# Mutating a helical minibinder against a Cys-tRNA deacylase

The starting design is a 65-residue minibinder that rests its second and third helices and its C-terminal tail on the Cys-tRNA(Pro)/Cys-tRNA(Cys) deacylase of a Dehalococcoidia bacterium. Helix 2 follows the target's D28–A33 loop, while helix 3 lies against the target helix carrying E35, L36 and A39.

Target sequence: MASGTRRKLQSQRKLESMGVAYELVTFDPSIRAAELVAAAAGEDPAAVFKTLVVVDVRPGIRPILAVVPSNRELDLKLLAKHMSTRKLTMASHAEAERLTGLKVGGISALVLAGRGWPVFLDASAQGHDSILVSGGERGVDLRLAPADFIRVTGSVLVGLTA

Starting design: MNLFEKALEIARKYLKRLKKEDPEEYRELKKEVKALRRLYENNPGQAKRIEEVFFRLVKTGKFAE

Backbone model:
Amino acid sequence: MASGTRRKLQSQRKLESMGVAYELVTFDPSIRAAELVAAAAGEDPAAVFKTLVVVDVRPGIRPILAVVPSNRELDLKLLAKHMSTRKLTMASHAEAERLTGLKVGGISALVLAGRGWPVFLDASAQGHDSILVSGGERGVDLRLAPADFIRVTGSVLVGLTA
Amino acid sequence: MNLFEKALEIARKYLKRLKKEDPEEYRELKKEVKALRRLYENNPGQAKRIEEVFFRLVKTGKFAE
């Protein structure tokens, strides 16, 4: 790598503009599964968070972003309680990519901040000094404090996993 | 056969089905499995963790989540 300057991701620029400290963590961009990303980066899988796109079965409702630990599964029933709705489903990979404009493995709540979509962060995030989340491009995660993630994304802390 | 090879065998069967049903996902998952094999081989200190996660993901069908 010879360049003295490298273009920063939109997520990086957003964090810097808000005065948020973060670390860049890189890995093989072919690895998409968040728990395997944790293994590749040598990180605690409970501190690496995946961003899941959830959709309402009713038309015209905004997507929801659920941010959960890589080694846990989203419980849609728990999420539904907070949304006062009965019928949420996981977006397919194709649907998630269409809705976000991002690739699976690179879906980032930091990039999507400002879209007006509800963002929920699993309450376990509070147990960590820092968490890893996607930077918006495959092969790039950002490490930052959970409080800063919440401030940037407007996320609501809630129990999302069983 | 070790756990990684068992997971790989399951993944290969799934890839075979994907090639016809979802060629784009086939190409993505194929690349991911190759990268995972390199990671496993080059990181003996993480090998047990990598194979356990891989095996779980292929068995549950939740690979790439």
């Amino acid at each position: 790598m010879a360049s003295g300057t490298r273009r920063k991701l939109q997520s990086q620029r957003k964090l810097e503009s808000m005065g948020v400290a973060y670390e860049l963590v890189t890995f093989d961009p072919s690895i998409r599964a968040a728990e395997l990303v944790a293994a590749a980066a040598g990180e605690d899988p409970a501190a690496v968070f995946k961003t899941l796109v959830v959709v309402d079965v009713r038309p015209g409702i905004r997507p929801i972003l659920a941010v959960v630990p890589s080694n846990r599964e989203l419980d849609l029933k728990l999420l539904a309680k907070h949304m006062s709705t009965r019928k949420l489903t996981m977006a397919s990979h194709a649907e998630a990519e269409r809705l976000t404009g991002l690739k699976v493995g690179g879906i980032s709540a930091l990039v999507l901040a400002g879209r007006g979509w509800p963002v929920f962060l699993d309450a376990s995030a509070q147990g960590h000094d820092s968490i890893l989340v996607s930077g918006g491009e495959r092969g790039v995660d950002l490490r930052l404090a959970p409080a800063d993630f919440i401030r940037v994304t407007g996320s609501v802390l809630v129990g999302l996993t069983a | 056969m070790n756990l990684f090879e068992k997971a790989l065998e399951i993944a290969r069967k799934y890839l075979k089905r994907l090639k016809k049903e979802d060629p784009e996902e086939y190409r993505e998952l194929k690349k991911e499995v190759k990268a995972l094999r390199r990671l496993y081989e080059n990181n003996p200190g993480q090998a047990k963790r990598i194979e356990e996660v891989f095996f779980r993901l292929v068995k549950t069908g939740k690979f790439a989540e």

Every structure here is computed, and every statement about binding comes from a prediction rather than a measurement. Each step mutates the running best and is compared with it. Residues belong to the binder unless marked as the target's.

## The two contact helices

Step 1 is E32->Q + I50->L. E32, in helix 2, packs against target S30, I31 and R32, forms a salt bridge with that arginine, and hydrogen-bonds to the backbone of target R32 and A33. I50, in helix 3, only grazes target L36 and A39. Predicted affinity is higher, and both mutations carry forward. Q32 keeps the backbone bonds, E28 picks up a salt bridge to target R32, and A64 gains a backbone hydrogen bond to it. L50 packs on target A39. A neutral amide seems sufficient at 32, though either mutation could supply the gain.

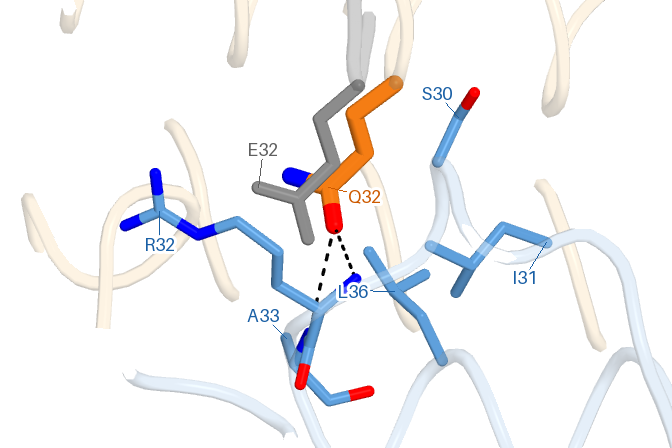
E32->Q beside target S30, I31, R32, A33 and L36, with the old side chain gray, the new one orange and target residues blue. Throughout, dashed lines are the polar contacts of just the one model drawn; a bond that most other predictions lack is treated as absent in the text.

Step 2, L50->V + L57->N, changes helix 3 leucines that rest on target A39 and L36, respectively. The variant is predicted to bind worse and is dropped. Both replacements barely reach the target, suggesting that shorter or more polar side chains cover this nonpolar patch poorly.

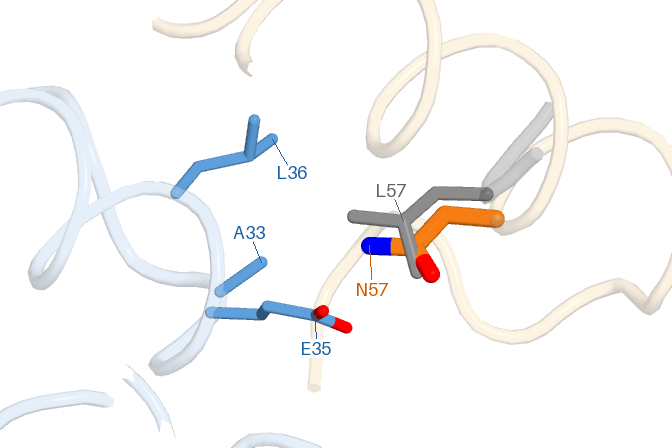
L57->N with target A33, E35 and L36.

Step 3 is E28->Y + R49->I. E28, in helix 2, pairs with target R32 and R138; R49, in helix 3, packs on target A39 and hydrogen-bonds to the backbone of target A38 and E43. Predicted affinity is much lower, so neither stays. The binder shifts, with Y28 against target R32, H93 and V104, and I49 without a steady partner. Losing the charged anchors probably outweighs the new packing.

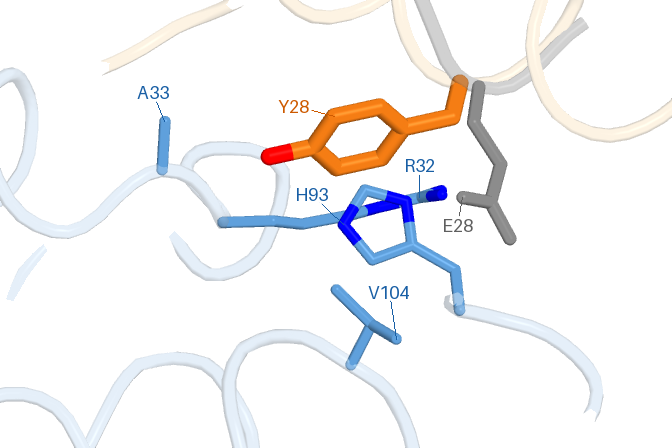
E28->Y with target R32, A33, H93 and V104, the old binder laid onto the new pose.

Step 4 is K31->A + N43->K. K31, in helix 2, brushes target S30, and N43, in the loop before helix 3, has no steady contact. The pair is expected to enhance affinity and joins the running best. Neither new residue adds a contact, but Q46 gains a hydrogen bond to the backbone of target A40 and Q32 stops packing on target S30. The contacts leave the gain largely unexplained.

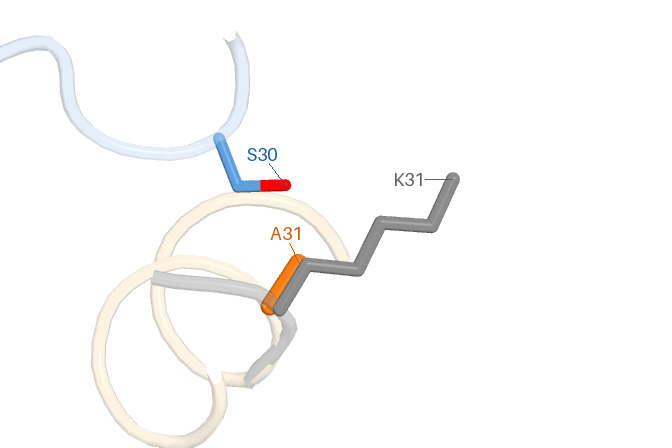
K31->A next to target S30.

## Around target A40 and the neighboring helix face

Step 5 is Q46->H + F63->Y. Q46, early in helix 3, makes that bond to target A40, and F63, in the tail, packs on target L36. This design is predicted to bind far worse and is set aside. H46 lies on target G42 without the hydrogen bond, and Y63 scarcely touches target A33 and L36. Its added hydroxyl may suit this nonpolar spot badly, though either change could be responsible.

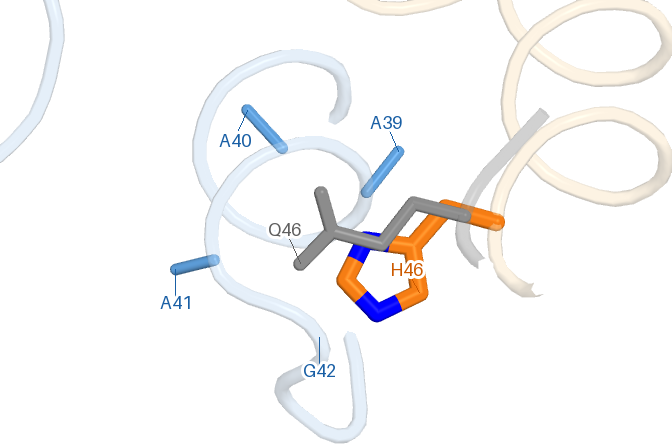
Q46->H with target A39, A40, A41 and G42.

Step 6, L39->V, shortens a helix 2 residue that packs on target A40. Predicted affinity is higher, and V39 is kept. Valine holds the same contact, while L50 now reaches target A40 and Q46 trades its hydrogen bond for packing on target A40 and G42. The smaller side chain plausibly lets helix 3 settle closer.

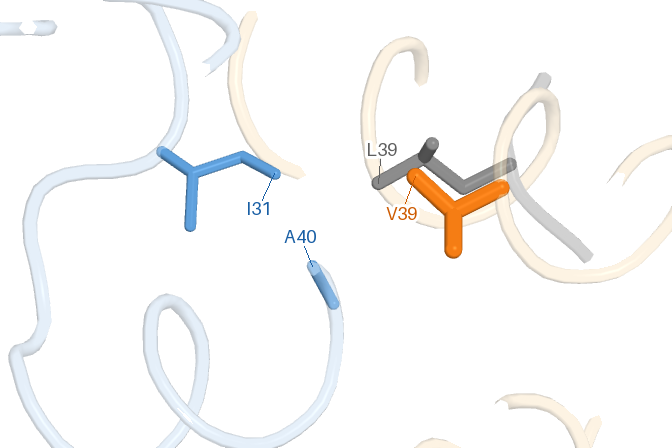
L39->V with target I31 and A40.

Step 7 is F54->L + R56->Y, both in helix 3. F54 grazes target L36, and R56 forms a salt bridge with target E35. The pair is expected to reduce affinity sharply and is discarded. No reliable pose emerges. Tyrosine cannot replace the charge pairing, and losing F54 might also disturb the binder's own packing.

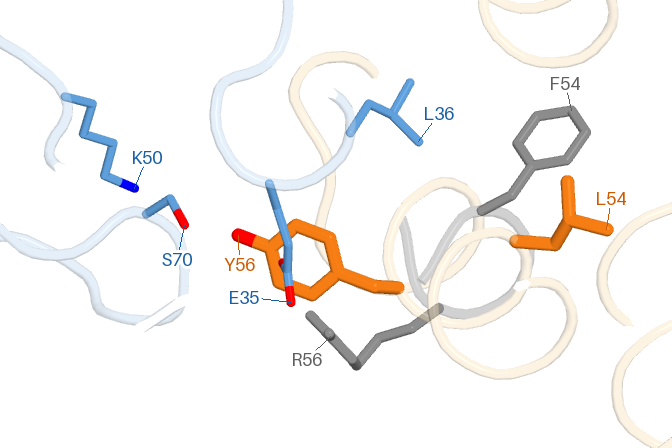
R56->Y + F54->L with target E35, L36, K50 and S70.

## The target's loop around R32

Step 8, E28->D, shortens the acid that now pairs with target R32, K103 and R138. Predicted affinity is about the same, and E28 stays. Aspartate loses target K103 but keeps both arginines, so charge appears to matter more here than reach.

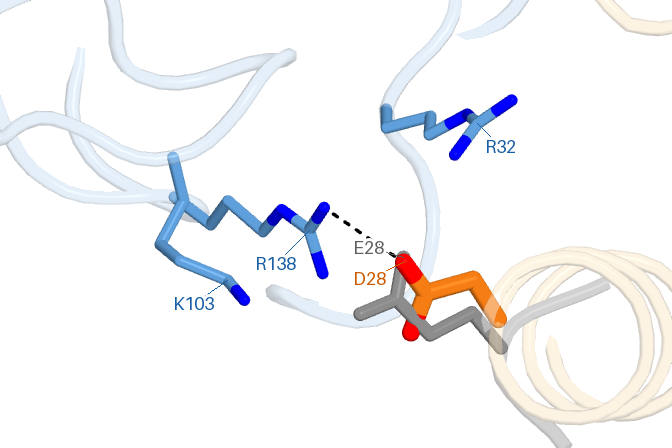
E28->D with target R32, K103 and R138.

Step 9 is E25->F + A64->L. Both old residues hold target R32, E25 by a salt bridge from helix 2 and A64 by a backbone hydrogen bond from the tail. The variant is predicted to bind worse and is not kept. F25 only skims the arginine and L64 has no steady contact, so the likely cost is lost polar bonding with little packing in return.

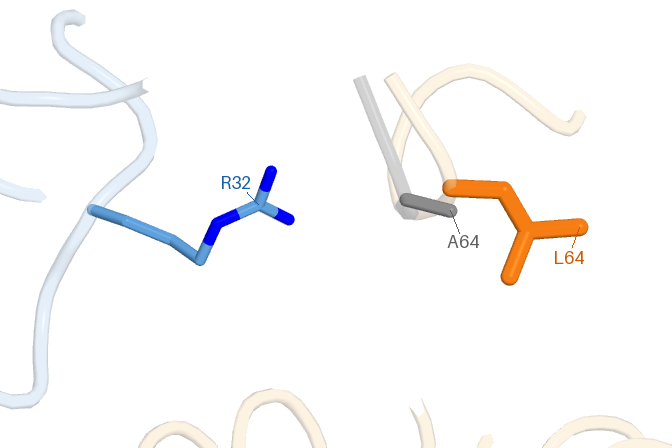
A64->L near target R32.

Step 10, A31->V, enlarges a residue that lightly touches target S30. Predicted affinity is lower, so alanine remains. V31 and Q32 both now pack on that serine, yet the added contact brings no benefit. Valine's weaker preference for helices is one possible reason.

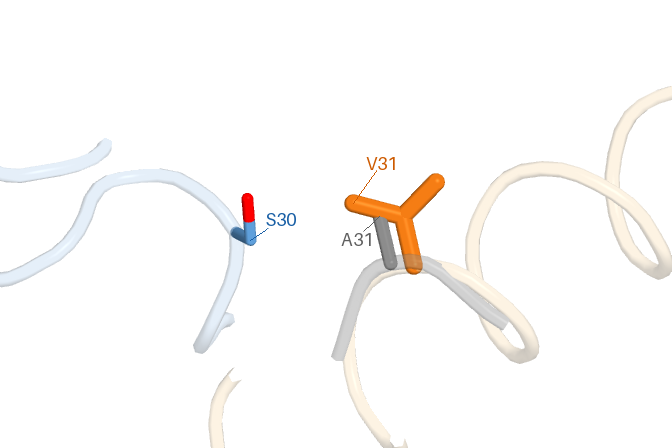
A31->V next to target S30.

## Across the target's loop and helix

Step 11 is Q32->Y + V53->W. Q32 packs on target I31 and bonds to the backbone of target R32 and A33; V53, in helix 3, sits on target E35 and L36. The design is predicted to bind much worse and is dropped. The complex has no dependable arrangement, perhaps because large rings cannot fit these close contacts.

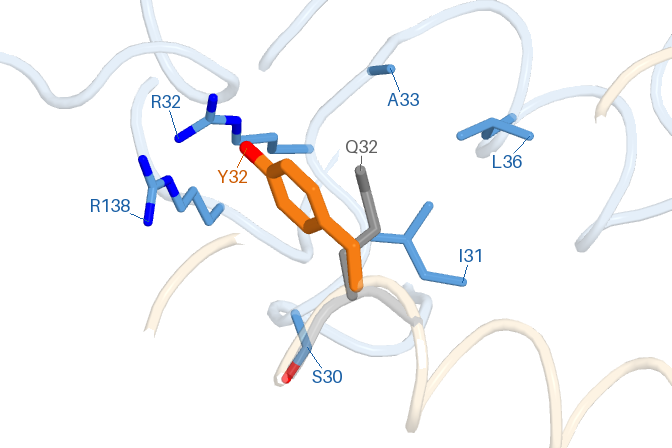
Q32->Y with target S30, I31, R32, A33, L36 and R138, the variant laid onto the earlier design's pose.

Step 12, V53->K + R56->K, replaces that same valine and the arginine paired with target E35. Predicted affinity is far lower, and neither lysine is retained. The pose is again uncertain. K56 preserves the positive charge, so a charge forced against target L36 by K53 is a reasonable suspect, although the effects are not separated.

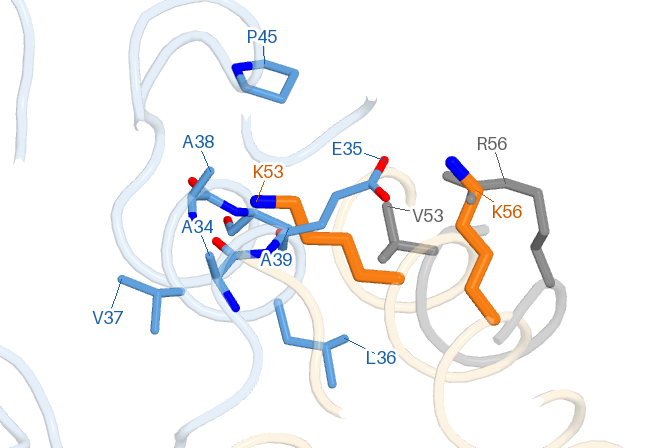
V53->K + R56->K with target A34, E35, L36, V37, A38, A39 and P45, the variant laid onto the earlier design's pose.

Step 13 is A35->H + V39->L, both in helix 2. A35 packs on target D28 and I31, and V39 on target A40. These mutations are expected to reduce affinity greatly and are left behind. H35 adds a hydrogen bond to target D28, but packing is lost between binder L36 and target I31, Q46 and target G42, and F63 and target L36. Extra bulk may loosen the fit, and step 6 already favors valine at 39.

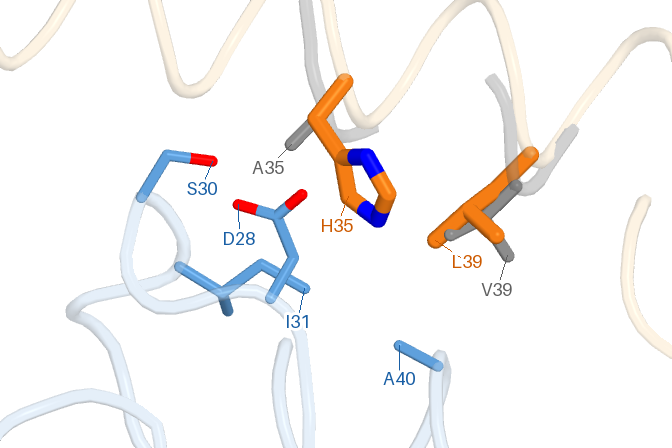
A35->H + V39->L with target D28, S30, I31 and A40.

Step 14 is A35->R + R49->K. A35 sits against target D28 and I31, and R49 now packs on target A39. The variant is predicted to bind far worse and is discarded. It has no trustworthy pose. Arginine could in principle pair with target D28, but position 35 may lack the room; K49 may also contribute.

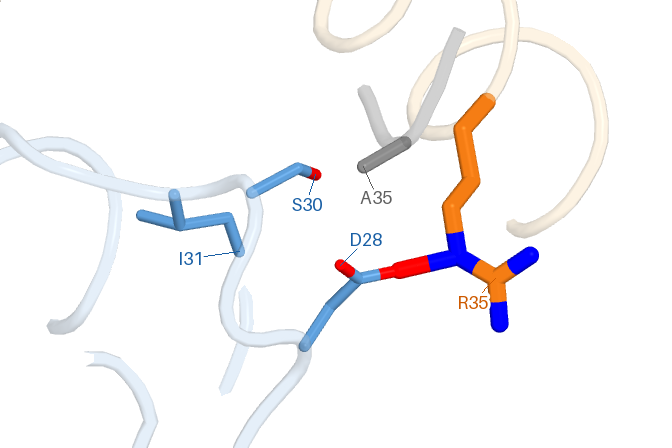
A35->R with target D28, S30 and I31.

Step 15 is L29->G + Q46->W. L29, in helix 2, grazes target R32, while Q46 packs on target A40 and G42. Predicted affinity is much lower, and the running best stands. G29 still barely meets the arginine, W46 lies on target A41 and G42, and F63 leaves target L36. Glycine may destabilize the helix, or tryptophan may alter how the binder sits.

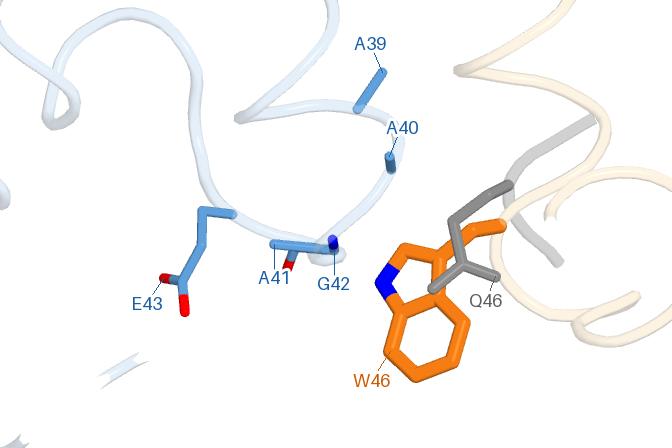
Q46->W with target A39, A40, A41, G42 and E43.

Step 16 is V39->L + L50->R. Both old residues pack on target A40, and L50 also covers target A39. The pair is expected to reduce affinity substantially and is dropped. The binder moves: L39 touches target I31, L36 and A40, R50 finds no steady partner, and the salt bridges from E25 to target R32 and E28 to target R138 break. The target's alanines probably offer a charged side chain little.

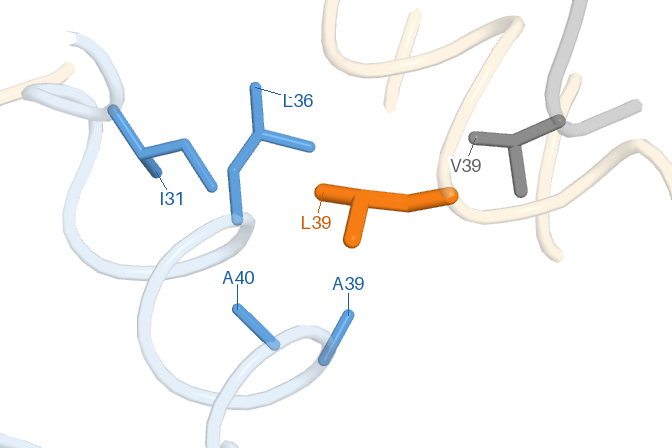
V39->L with target I31, L36, A39 and A40, the old binder laid onto the new pose.

Step 17 is Q32->V + A64->E. Q32 packs on target I31 and bonds to the backbone of target R32 and A33, while A64 makes its backbone bond to target R32. The design is predicted to bind much worse and is not kept. Both replacements only brush the target, and the E25 salt bridge disappears, although E65 gains a backbone bond to target A34. Valine's side chain cannot hydrogen-bond, which likely explains part of the loss.

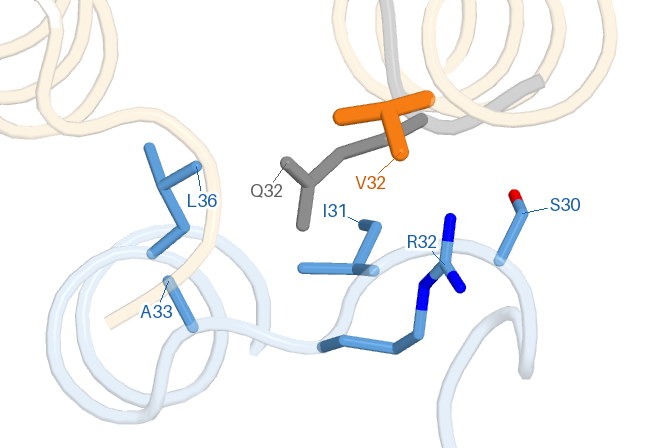
Q32->V with target S30, I31, R32, A33 and L36.

## What this target wants from a binder

The overall best is the step 6 design, carrying K31->A + E32->Q + L39->V + N43->K + I50->L. Its modelled interface is confident, and it is predicted to bind far better than the start.

Final design: MNLFEKALEIARKYLKRLKKEDPEEYRELKAQVKALRRVYENKPGQAKRLEEVFFRLVKTGKFAE

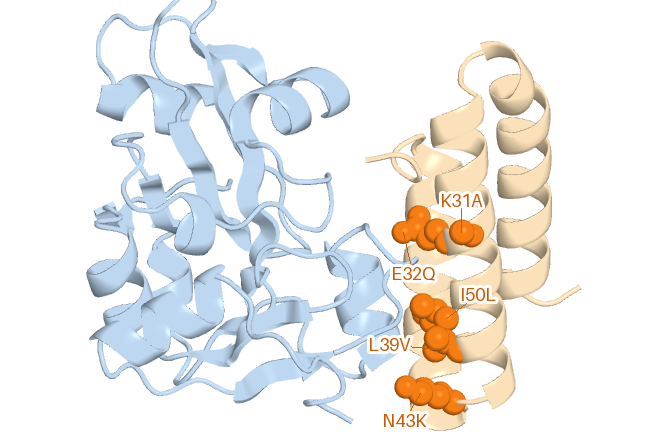
The whole final complex, with the target pale blue, the binder pale orange and side chains that differ from the start as orange spheres.

The predictions favor polar partners around target R32: acids at binder positions 25 and 28, with glutamate or aspartate serving at 28, glutamine at 32 to bond with the target's backbone, and alanine at 64. R56 pairs with target E35. R38 and K62 pair with target D28 and E73, though neither is tested by mutation.

On the nonpolar patch formed by target I31, L36, A39 and A40, the predictions favor a close fit from binder A35, L36, V39, L50, V53, L57 and F63, with Q46 and R49 at the edge. Alanine is preferred to valine at 31, and valine to leucine at 39.

The predictions argue against bulky side chains at 32, 35, 46 and 53, charges at 50 and 53, and aromatic replacements for salt-bridging residues. Most of this evidence comes from paired mutations, so only the preferences at 31 and 39 and the tolerance for aspartate at 28 are established in isolation.